The target is an anti-sigma factor antagonist from Cyanophyceae.

Target sequence: MSTQILKIYQPATHLLSAADSDDLKGWVHASLQQGVHTLLLDLRNVLFMDSRGLALLLVAHKQAKKMGATLALCGVQEQVLMVLKLSNLHQLFPMYSSPEDYQTSVAS

Starting binder sequence: SSPLSRYELDVAILAIVSKLIDEDLGPGADEKEAREFLRKLFEEYSKKHGNFSDEQIDEGVDFVFSLFN

Folding the sequences together gives this model.
């Protein structure tokens, strides 16, 4: 059984916005070149996300899907979850409470 | 531009990106063609929802183009 390759990125920012585009795109592209099956975005430091931050996540999702990978989220806090749910976009992203929760769920 | 004007452009950006995701569309690899494709989407949105200035449309096109490239 092959081991699924997991890459985890934890933005340090409290606001996920357009300013995070270069770092997030760089991480996504580098991870996909390594043959990752799951990109796990750990949002534990992110308190707020604006509309351009959401657009950034949507494009990252599309890029991962195009390469046969999944972009998953963890550590999603109240405002970020509210934005995803109100936009009806929360269904695009598998969500876990933590990286440990993700690893436990896939080990079963 | 005003805070409300920026909000309206941000809504347009999200709507256009969401449409691209839902329809499995994307700008092509050629920069000129990609920007022209995106501009048409913003112009269509502007007619329907908000009458954006050319400068606002340029900003939206630049931002969405940067997301894909």
């Amino acid at each position: 059984m092959s081991t699924q390759i997991l890459k985890i990125y934890q933005p340090a920012t409290h606001l996920l916005s357009a300013a995070d585009s270069d770092d997030l795109k760089g991480w996504v592209h580098a991870s996909l070149q390594q043959g990752v099956h799951t990109l796990l975005l750990d949002l534990r430091n992110v308190l707020f996300m604006d509309s351009r931050g959401l657009a950034l996540l949507l494009v990252a999702h599309k890029q991962a899907k195009k390469m046969g990978a999944t972009l998953a989220l963890c550590g999603v806090q109240e405002q970020v979850l509210m934005v995803l749910k109100l936009s009806n976009l929360h269904q695009l992203f598998p969500m876990y409470s933590s990286p440990e929760d993700y690893q436990t769920s896939v080990a079963s | 531009s005003s805070p409300l004007s920026r909000y309206e452009l941000d809504v347009a950006i999200l709507a256009i990106v969401s449409k691209l995701i839902d329809e499995d569309l994307g700008p092509g690899a050629d920069e000129k063609e990609a920007r022209e494709f995106l501009r048409k989407l913003f112009e269509e949105y502007s007619k329907k929802h908000g009458n954006f200035s050319d400068e606002q449309i340029d900003e939206g096109v630049d931002f969405v183009f940067s997301l894909f490239n």

Every structure and effect on binding described here is a computed estimate, and none has been measured.

The first round makes the substitution Ile21→Val in the binder, and the predicted interaction gains strength over the starting design. Ile21, in helix 1, packs against the target's Leu58 and Lys62, and valine keeps both contacts with one carbon fewer. The smaller side chain may fit more comfortably, though the contacts alone don't explain the gain. This variant becomes the current lead.

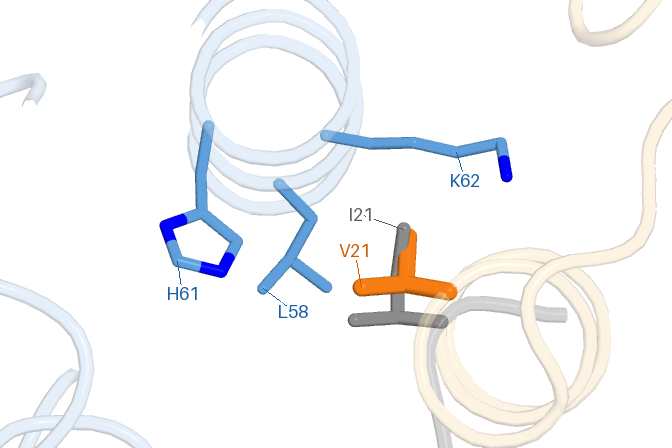
Ile21→Val beside the target's Leu58, His61 and Lys62, with the old side chain gray, the new one orange and target residues blue. In every panel, a dashed line is a polar contact in that particular model; the description keeps to bonds found in a majority of the models.

With Asp10→Glu and Ser66→Asp, the binder ends up binding worse in the prediction. Glu10 keeps the salt bridge to the target's Arg52, packs against it and adds a hydrogen bond to neighboring Ser51. Asp66, in helix 3, retains a backbone hydrogen bond to the target's Lys25. However, the binder's Leu25 loses its backbone hydrogen bond to target Lys62, which may outweigh the additions. The pair is dropped.

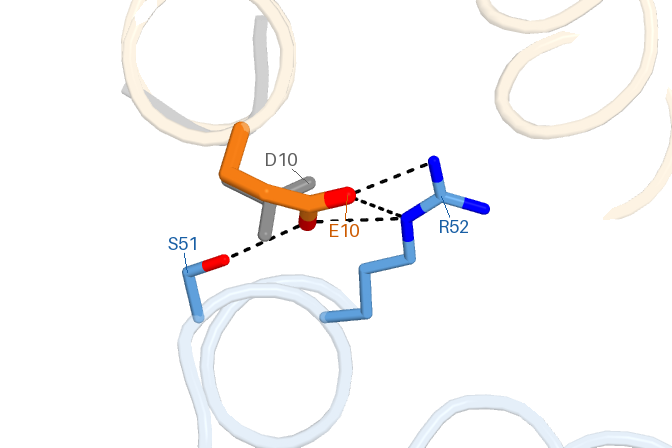
Asp10→Glu with the target's Ser51 and Arg52.

Next to the current lead, the Leu9→Phe, Leu20→Ile variant is predicted to bind worse. These helix 1 positions only graze the target's Arg52 and Lys62, respectively, before and after. The contacts offer no explanation, and both leucines stay.

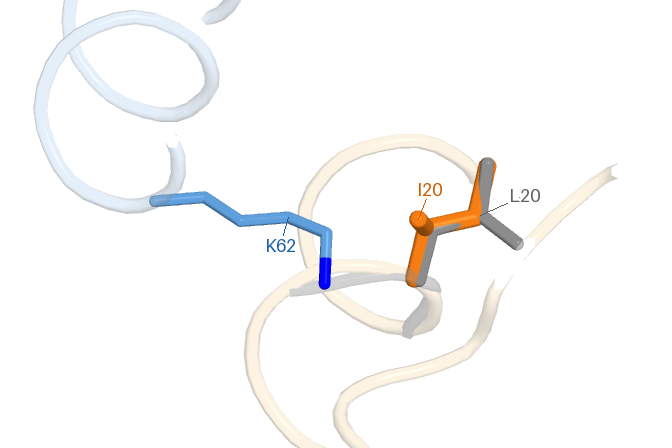
Leu20→Ile near the target's Lys62.

The modelled interaction of the Leu25→Tyr, Phe63→Glu variant loses a great deal of strength. Tyr25 preserves the loop's backbone bond to target Lys62. In helix 3, Phe63 had packed against the target's Ala18 and Arg52; glutamate trades that for a salt bridge to Arg52, and the binder's Leu67 loses contact with target Ala55. A charge is probably a poor replacement for the ring's broad nonpolar surface, although the tyrosine may share the blame.

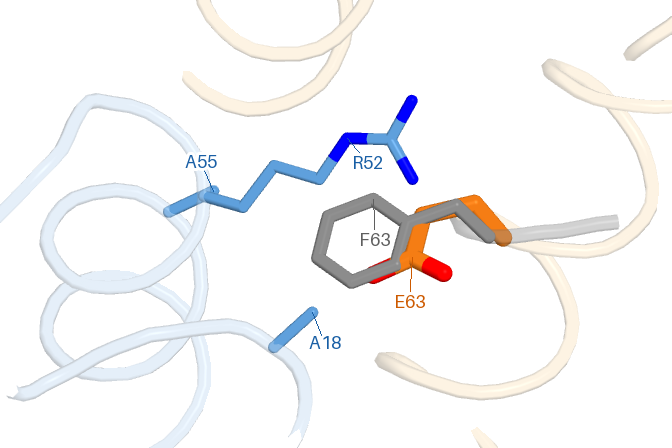
Phe63→Glu with the target's Ala18, Arg52 and Ala55.

As for Ile13→Thr, Leu14→Val, Leu67→Phe and Phe68→Arg together, predicted binding ends up far worse. The original residues cover the target's Arg52, Leu54, Ala55, Leu56, Val59 and Lys62. The variant cannot be placed reliably on the target, so there are no new contacts to read. Disturbing so much hydrophobic packing at once is a plausible cause.

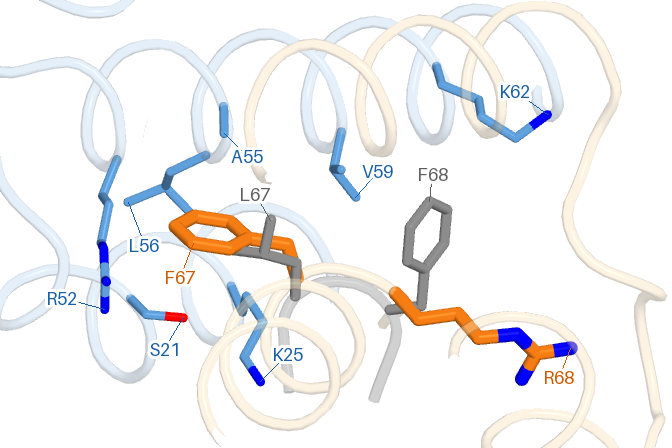
Leu67→Phe and Phe68→Arg, with the variant laid onto the earlier design's pose, near target residues including Ala55, Leu56, Val59 and Lys62.

Compared with the current lead, the Leu9→Tyr, Glu59→Asp variant binds worse in the model. Tyr9 gains a hydrogen bond to the target's Arg52, but Asp59, in helix 3, gives up the salt bridge to that arginine, presumably because it is too short. The binder's Phe68 also slips off target Lys62. Neither substitution is kept.

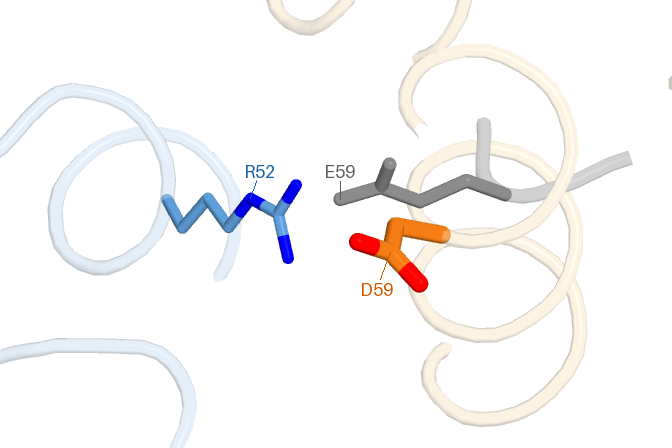
Glu59→Asp beside the target's Arg52.

The variant combining Asp10→Glu, Ser18→Ile, His49→Tyr and Gln56→Leu roughly keeps the predicted strength of the current lead. Glu10 again engages the target's Ser51 and Arg52, and Ile18 packs on target Leu89, which serine only brushed. Binder positions 49 and 56 have no lasting contact either way. The extra contacts bring no net benefit, and the lead stands.

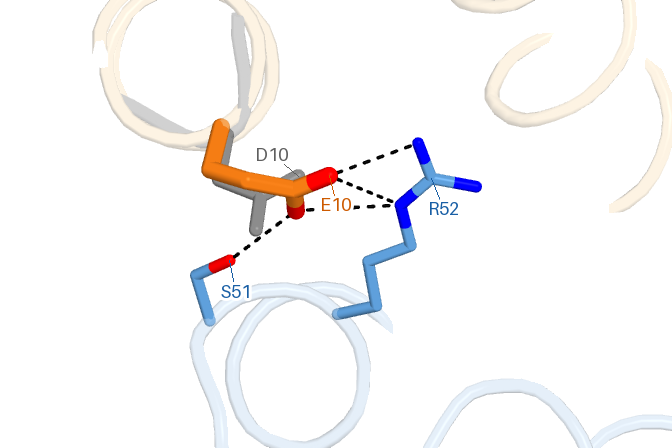
Asp10→Glu with the target's Ser51 and Arg52.

With Leu14→Phe alone, the binder is expected to bind worse. Leu14, in helix 1, sits against the target's Leu54 and Ala55. The ring keeps Leu54 and reaches the target's Leu58 and Leu89, but leaves Ala55. It touches more residues, yet probably fits this spot less well than leucine, which stays.

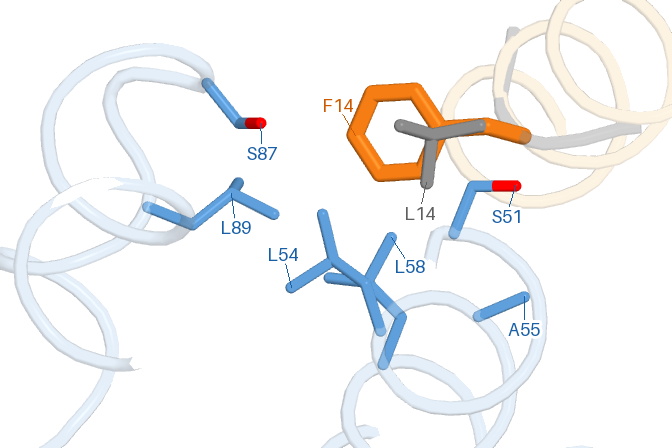
Leu14→Phe among target residues including Leu54, Ala55, Leu58 and Leu89.

Next to the current lead, the variant with Val11→Lys, Ser18→Lys, Gly26→Glu and Ser66→Asp is predicted to bind better. Lys18 packs on the target's Leu89, likely through its hydrocarbon stem, and Glu26 gives the loop a new salt bridge to target Lys66. Position 11 remains without a steady contact, and Asp66 keeps the backbone bond to target Lys25. The salt bridge is an attractive explanation, but no substitution is isolated. All four pass into the new lead.

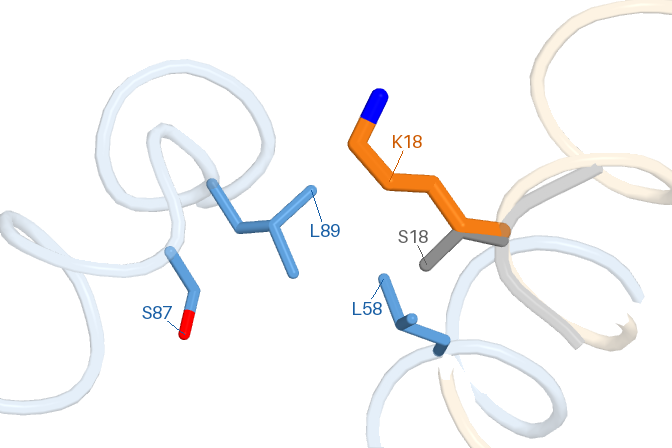
Ser18→Lys near the target's Leu58, Ser87 and Leu89.

The computed interaction of the Leu9→Ile, Leu14→Gln, Leu67→Val, Phe68→Met variant loses much of the lead's strength. Ile9 remains marginal. Gln14 stays on the target's Leu54 and hydrogen bonds to its Ser51 and Ser87. Val67 holds target Leu56 and Val59 but loses Ala55, while Met68 keeps phenylalanine's partners and adds a backbone bond to target Gln63. Glu26 also pairs with target Lys62. The new polar contacts seem not to compensate for altered hydrophobic packing, and the set is discarded.

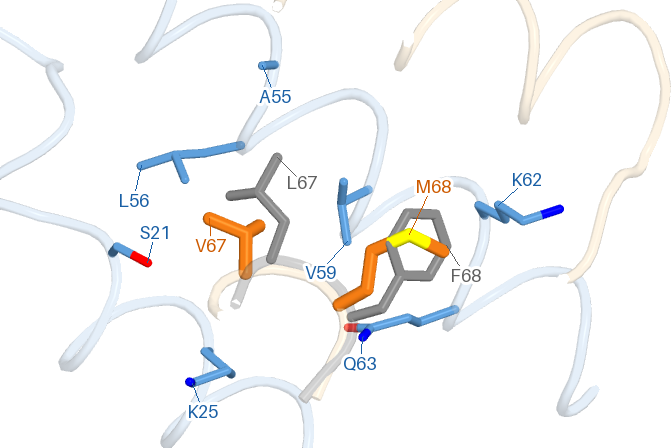
Leu67→Val and Phe68→Met with target residues including Ala55, Leu56, Val59, Lys62 and Gln63.

As for Lys11→Asn, predicted binding stays about the same. Neither side chain touches the target consistently, and the only addition is the binder's Leu14 meeting target Ala55. The position appears tolerant, and the lead keeps lysine.

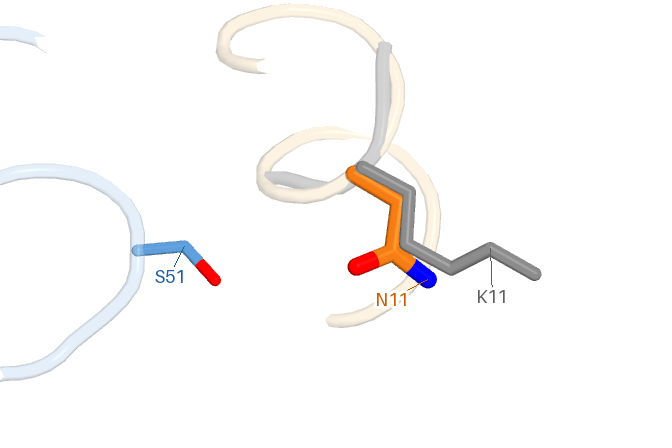
Lys11→Asn near the target's Ser51.

Against the current lead, the Leu20→Tyr, Leu67→Ser variant binds worse in the model. Tyr20 gains a backbone bond to target Lys62. Ser67 keeps the target's Val59 and gains a backbone bond to its Gln63, but abandons Ala55 and Leu56. Although the binder's Leu14 picks up contacts, its Val21, Asp24 and Leu25 all lose their hold on Lys62, and its Arg6 comes close to the like-charged target Arg52. The disruption around Lys62 may account for much of the loss.

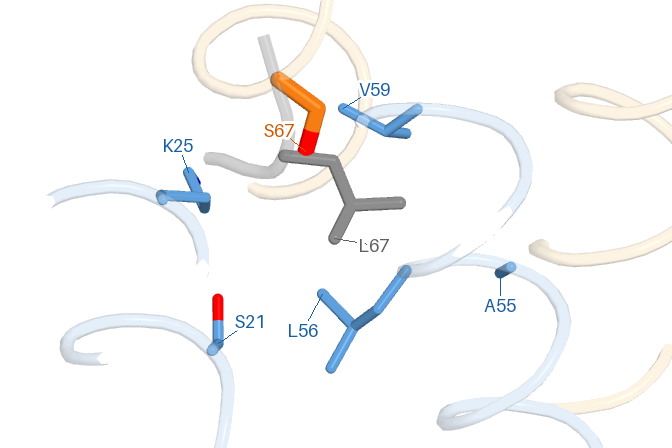
Leu67→Ser with target residues including Ala55, Leu56 and Val59.

The predicted interaction of the Leu14→Met, Val21→Phe, Leu25→Arg, Leu67→Phe variant weakens sharply. No trustworthy pose emerges to compare with the old contacts, which run from the target's Leu54 to its Lys62. Crowding by the two new rings is possible, as is repulsion between Arg25 and Lys62. This is the second variant with Phe67 to lose its pose, though both carry other changes.

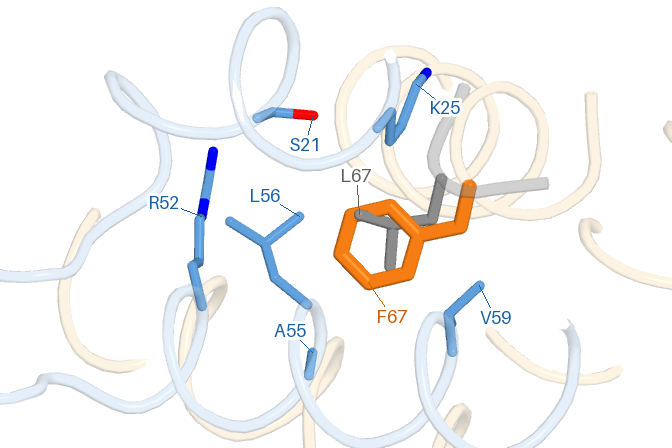
Leu67→Phe with target residues including Ala55, Leu56 and Val59.

With Asp10→Glu by itself, the binder is expected to bind about as well as before. Glutamate keeps the salt bridge to target Arg52 and adds packing, and Leu14 touches target Ala55, but the binder's Arg6 again approaches Arg52. Lengthening this acid evidently gains little, and the lead is unchanged.

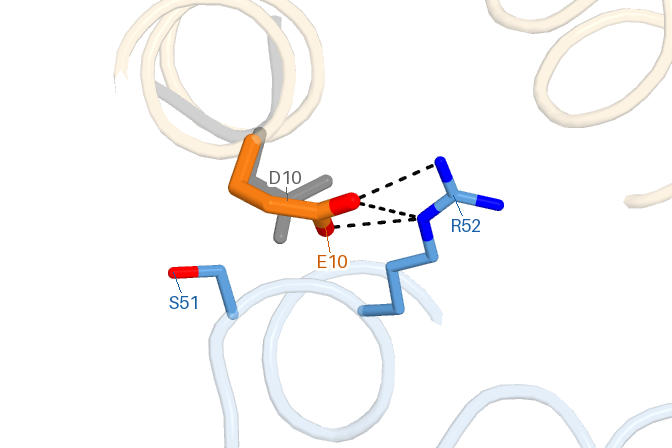
Asp10→Glu with the target's Ser51 and Arg52.

Next to the current lead, the Leu14→Val, Leu20→Phe, Leu25→Ile, Phe68→Leu variant is predicted to bind about equally well. Val14 shifts from the target's Leu54 to its Ser51, and Leu68 loses target Val59 while keeping Lys62. Phe20 and Ile25 both make backbone bonds to that lysine, Glu26 adds a salt bridge to it, and Leu67 gains a backbone bond to target Lys25. Arg6 once more sits near target Arg52. Gains and losses may cancel, and nothing is carried forward.

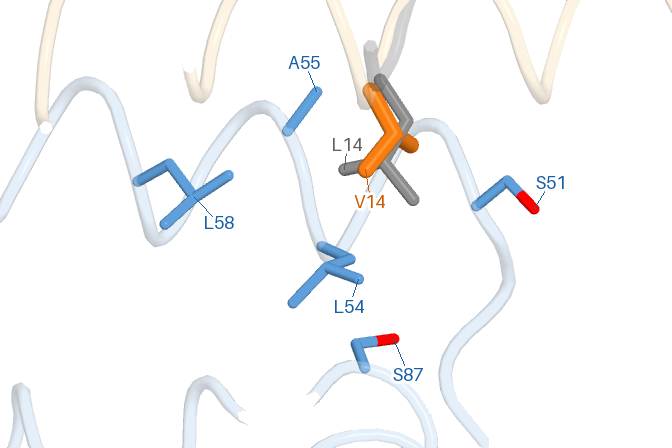
Leu14→Val among target residues including Ser51, Leu54 and Ala55.

The Ser5→Gly, Asp10→Glu, Leu25→Ile, Leu67→Ala variant roughly keeps the lead's modelled strength. Position 5 makes no steady contact, and Glu10 keeps the bridge to target Arg52. Ile25 loses the backbone bond to target Lys62, while Glu26 gains a salt bridge there. Ala67 only skims the target, but the binder's Phe63 now packs on target Ala55 and Leu56, perhaps covering for the missing leucine. The lead stays.

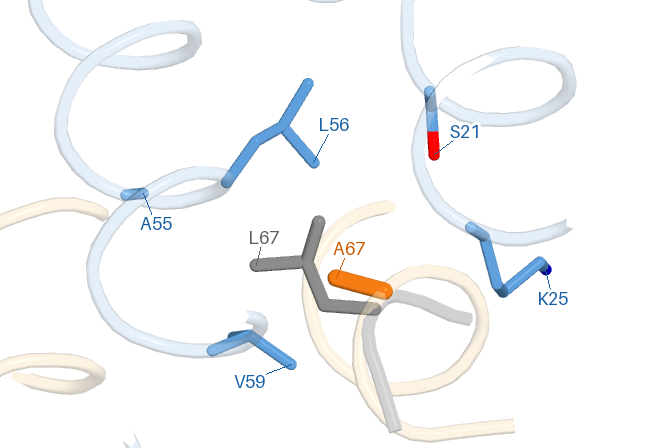
Leu67→Ala with the target's Ser21, Lys25, Ala55, Leu56 and Val59.

As for Arg6→Gln and Asp10→Gly, the binder ends up with better predicted binding. Gly10 surrenders the salt bridge and scarcely touches the target's Ser51 and Arg52. Where Arg6 had no steady contact, Gln6 makes backbone and side-chain hydrogen bonds with Arg52, and Leu14 gains packing on Ser51. Removing a positive charge near Arg52 may help, and glycine may let helix 1 settle closer, but the effects cannot be separated. Both join the lead.

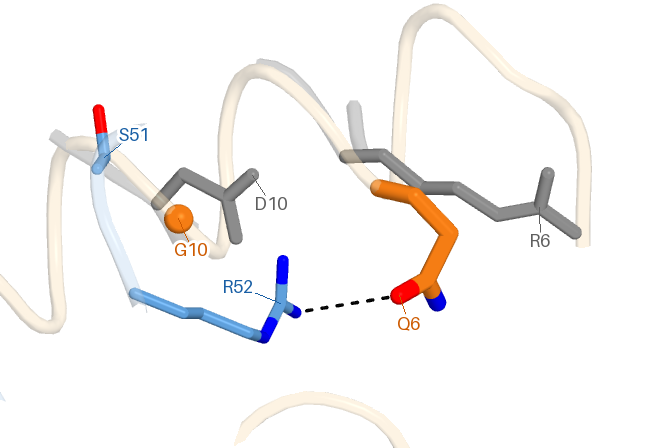
Asp10→Gly and Arg6→Gln with the target's Ser51 and Arg52.

Compared with the current lead, the Asn51→Gly variant binds equally well in the model. This binder loop position has no steady contact with either residue, so little change is unsurprising, and asparagine stays.

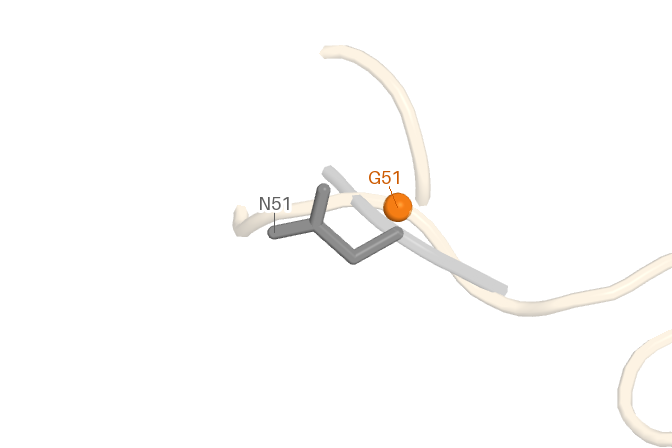
Asn51→Gly, with no target residue close enough to be drawn.

The best design overall carries Arg6→Gln, Asp10→Gly, Val11→Lys, Ser18→Lys, Ile21→Val, Gly26→Glu and Ser66→Asp. It is predicted to bind far better than the starting design, with a confidently modelled interface.

Final binder sequence: SSPLSQYELGKAILAIVKKLVDEDLEPGADEKEAREFLRKLFEEYSKKHGNFSDEQIDEGVDFVFDLFN

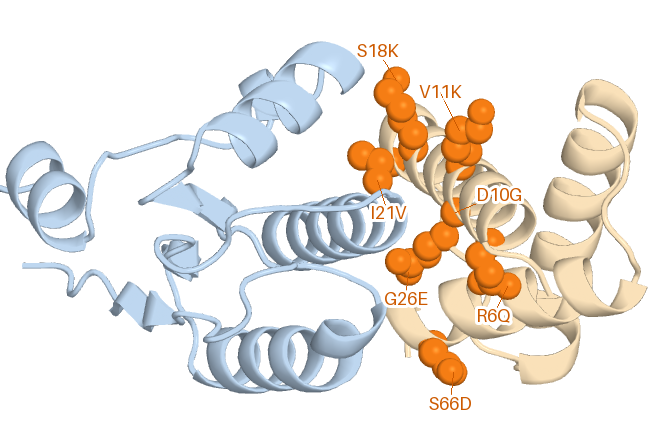
The final complex, with the target pale blue, the binder pale orange and side chains that differ from the start as orange spheres.

For this target, the predictions favor a hydrophobic face over its Leu54, Ala55, Leu56, Leu58 and Val59. The binder supplies this with aliphatic Leu14, Val17 and Val21 from helix 1, and Leu67 and Phe68 from helix 3. Smaller nonpolar residues at 14, 67 and 68 are tolerated in some combinations. The target's Arg52 is best served by packing from Ile13 and Phe63, a full-length acid at 59 and hydrogen bonds from neutral Gln6; with Gln6 present, the acid at 10 is dispensable. The loop's Asp24 and Glu26 complement the target's Lys62 and Lys66, while Lys18 rests on its Leu89.

The predictions discourage phenylalanine at 14 and, less certainly because they came with other changes, rings at 21 or 67, a charge at 63, a shorter acid at 59 and polar residues at 14 or 67. Extra hydrogen bonds are generally not favored when they cost hydrophobic packing or the hold on the target's Lys62.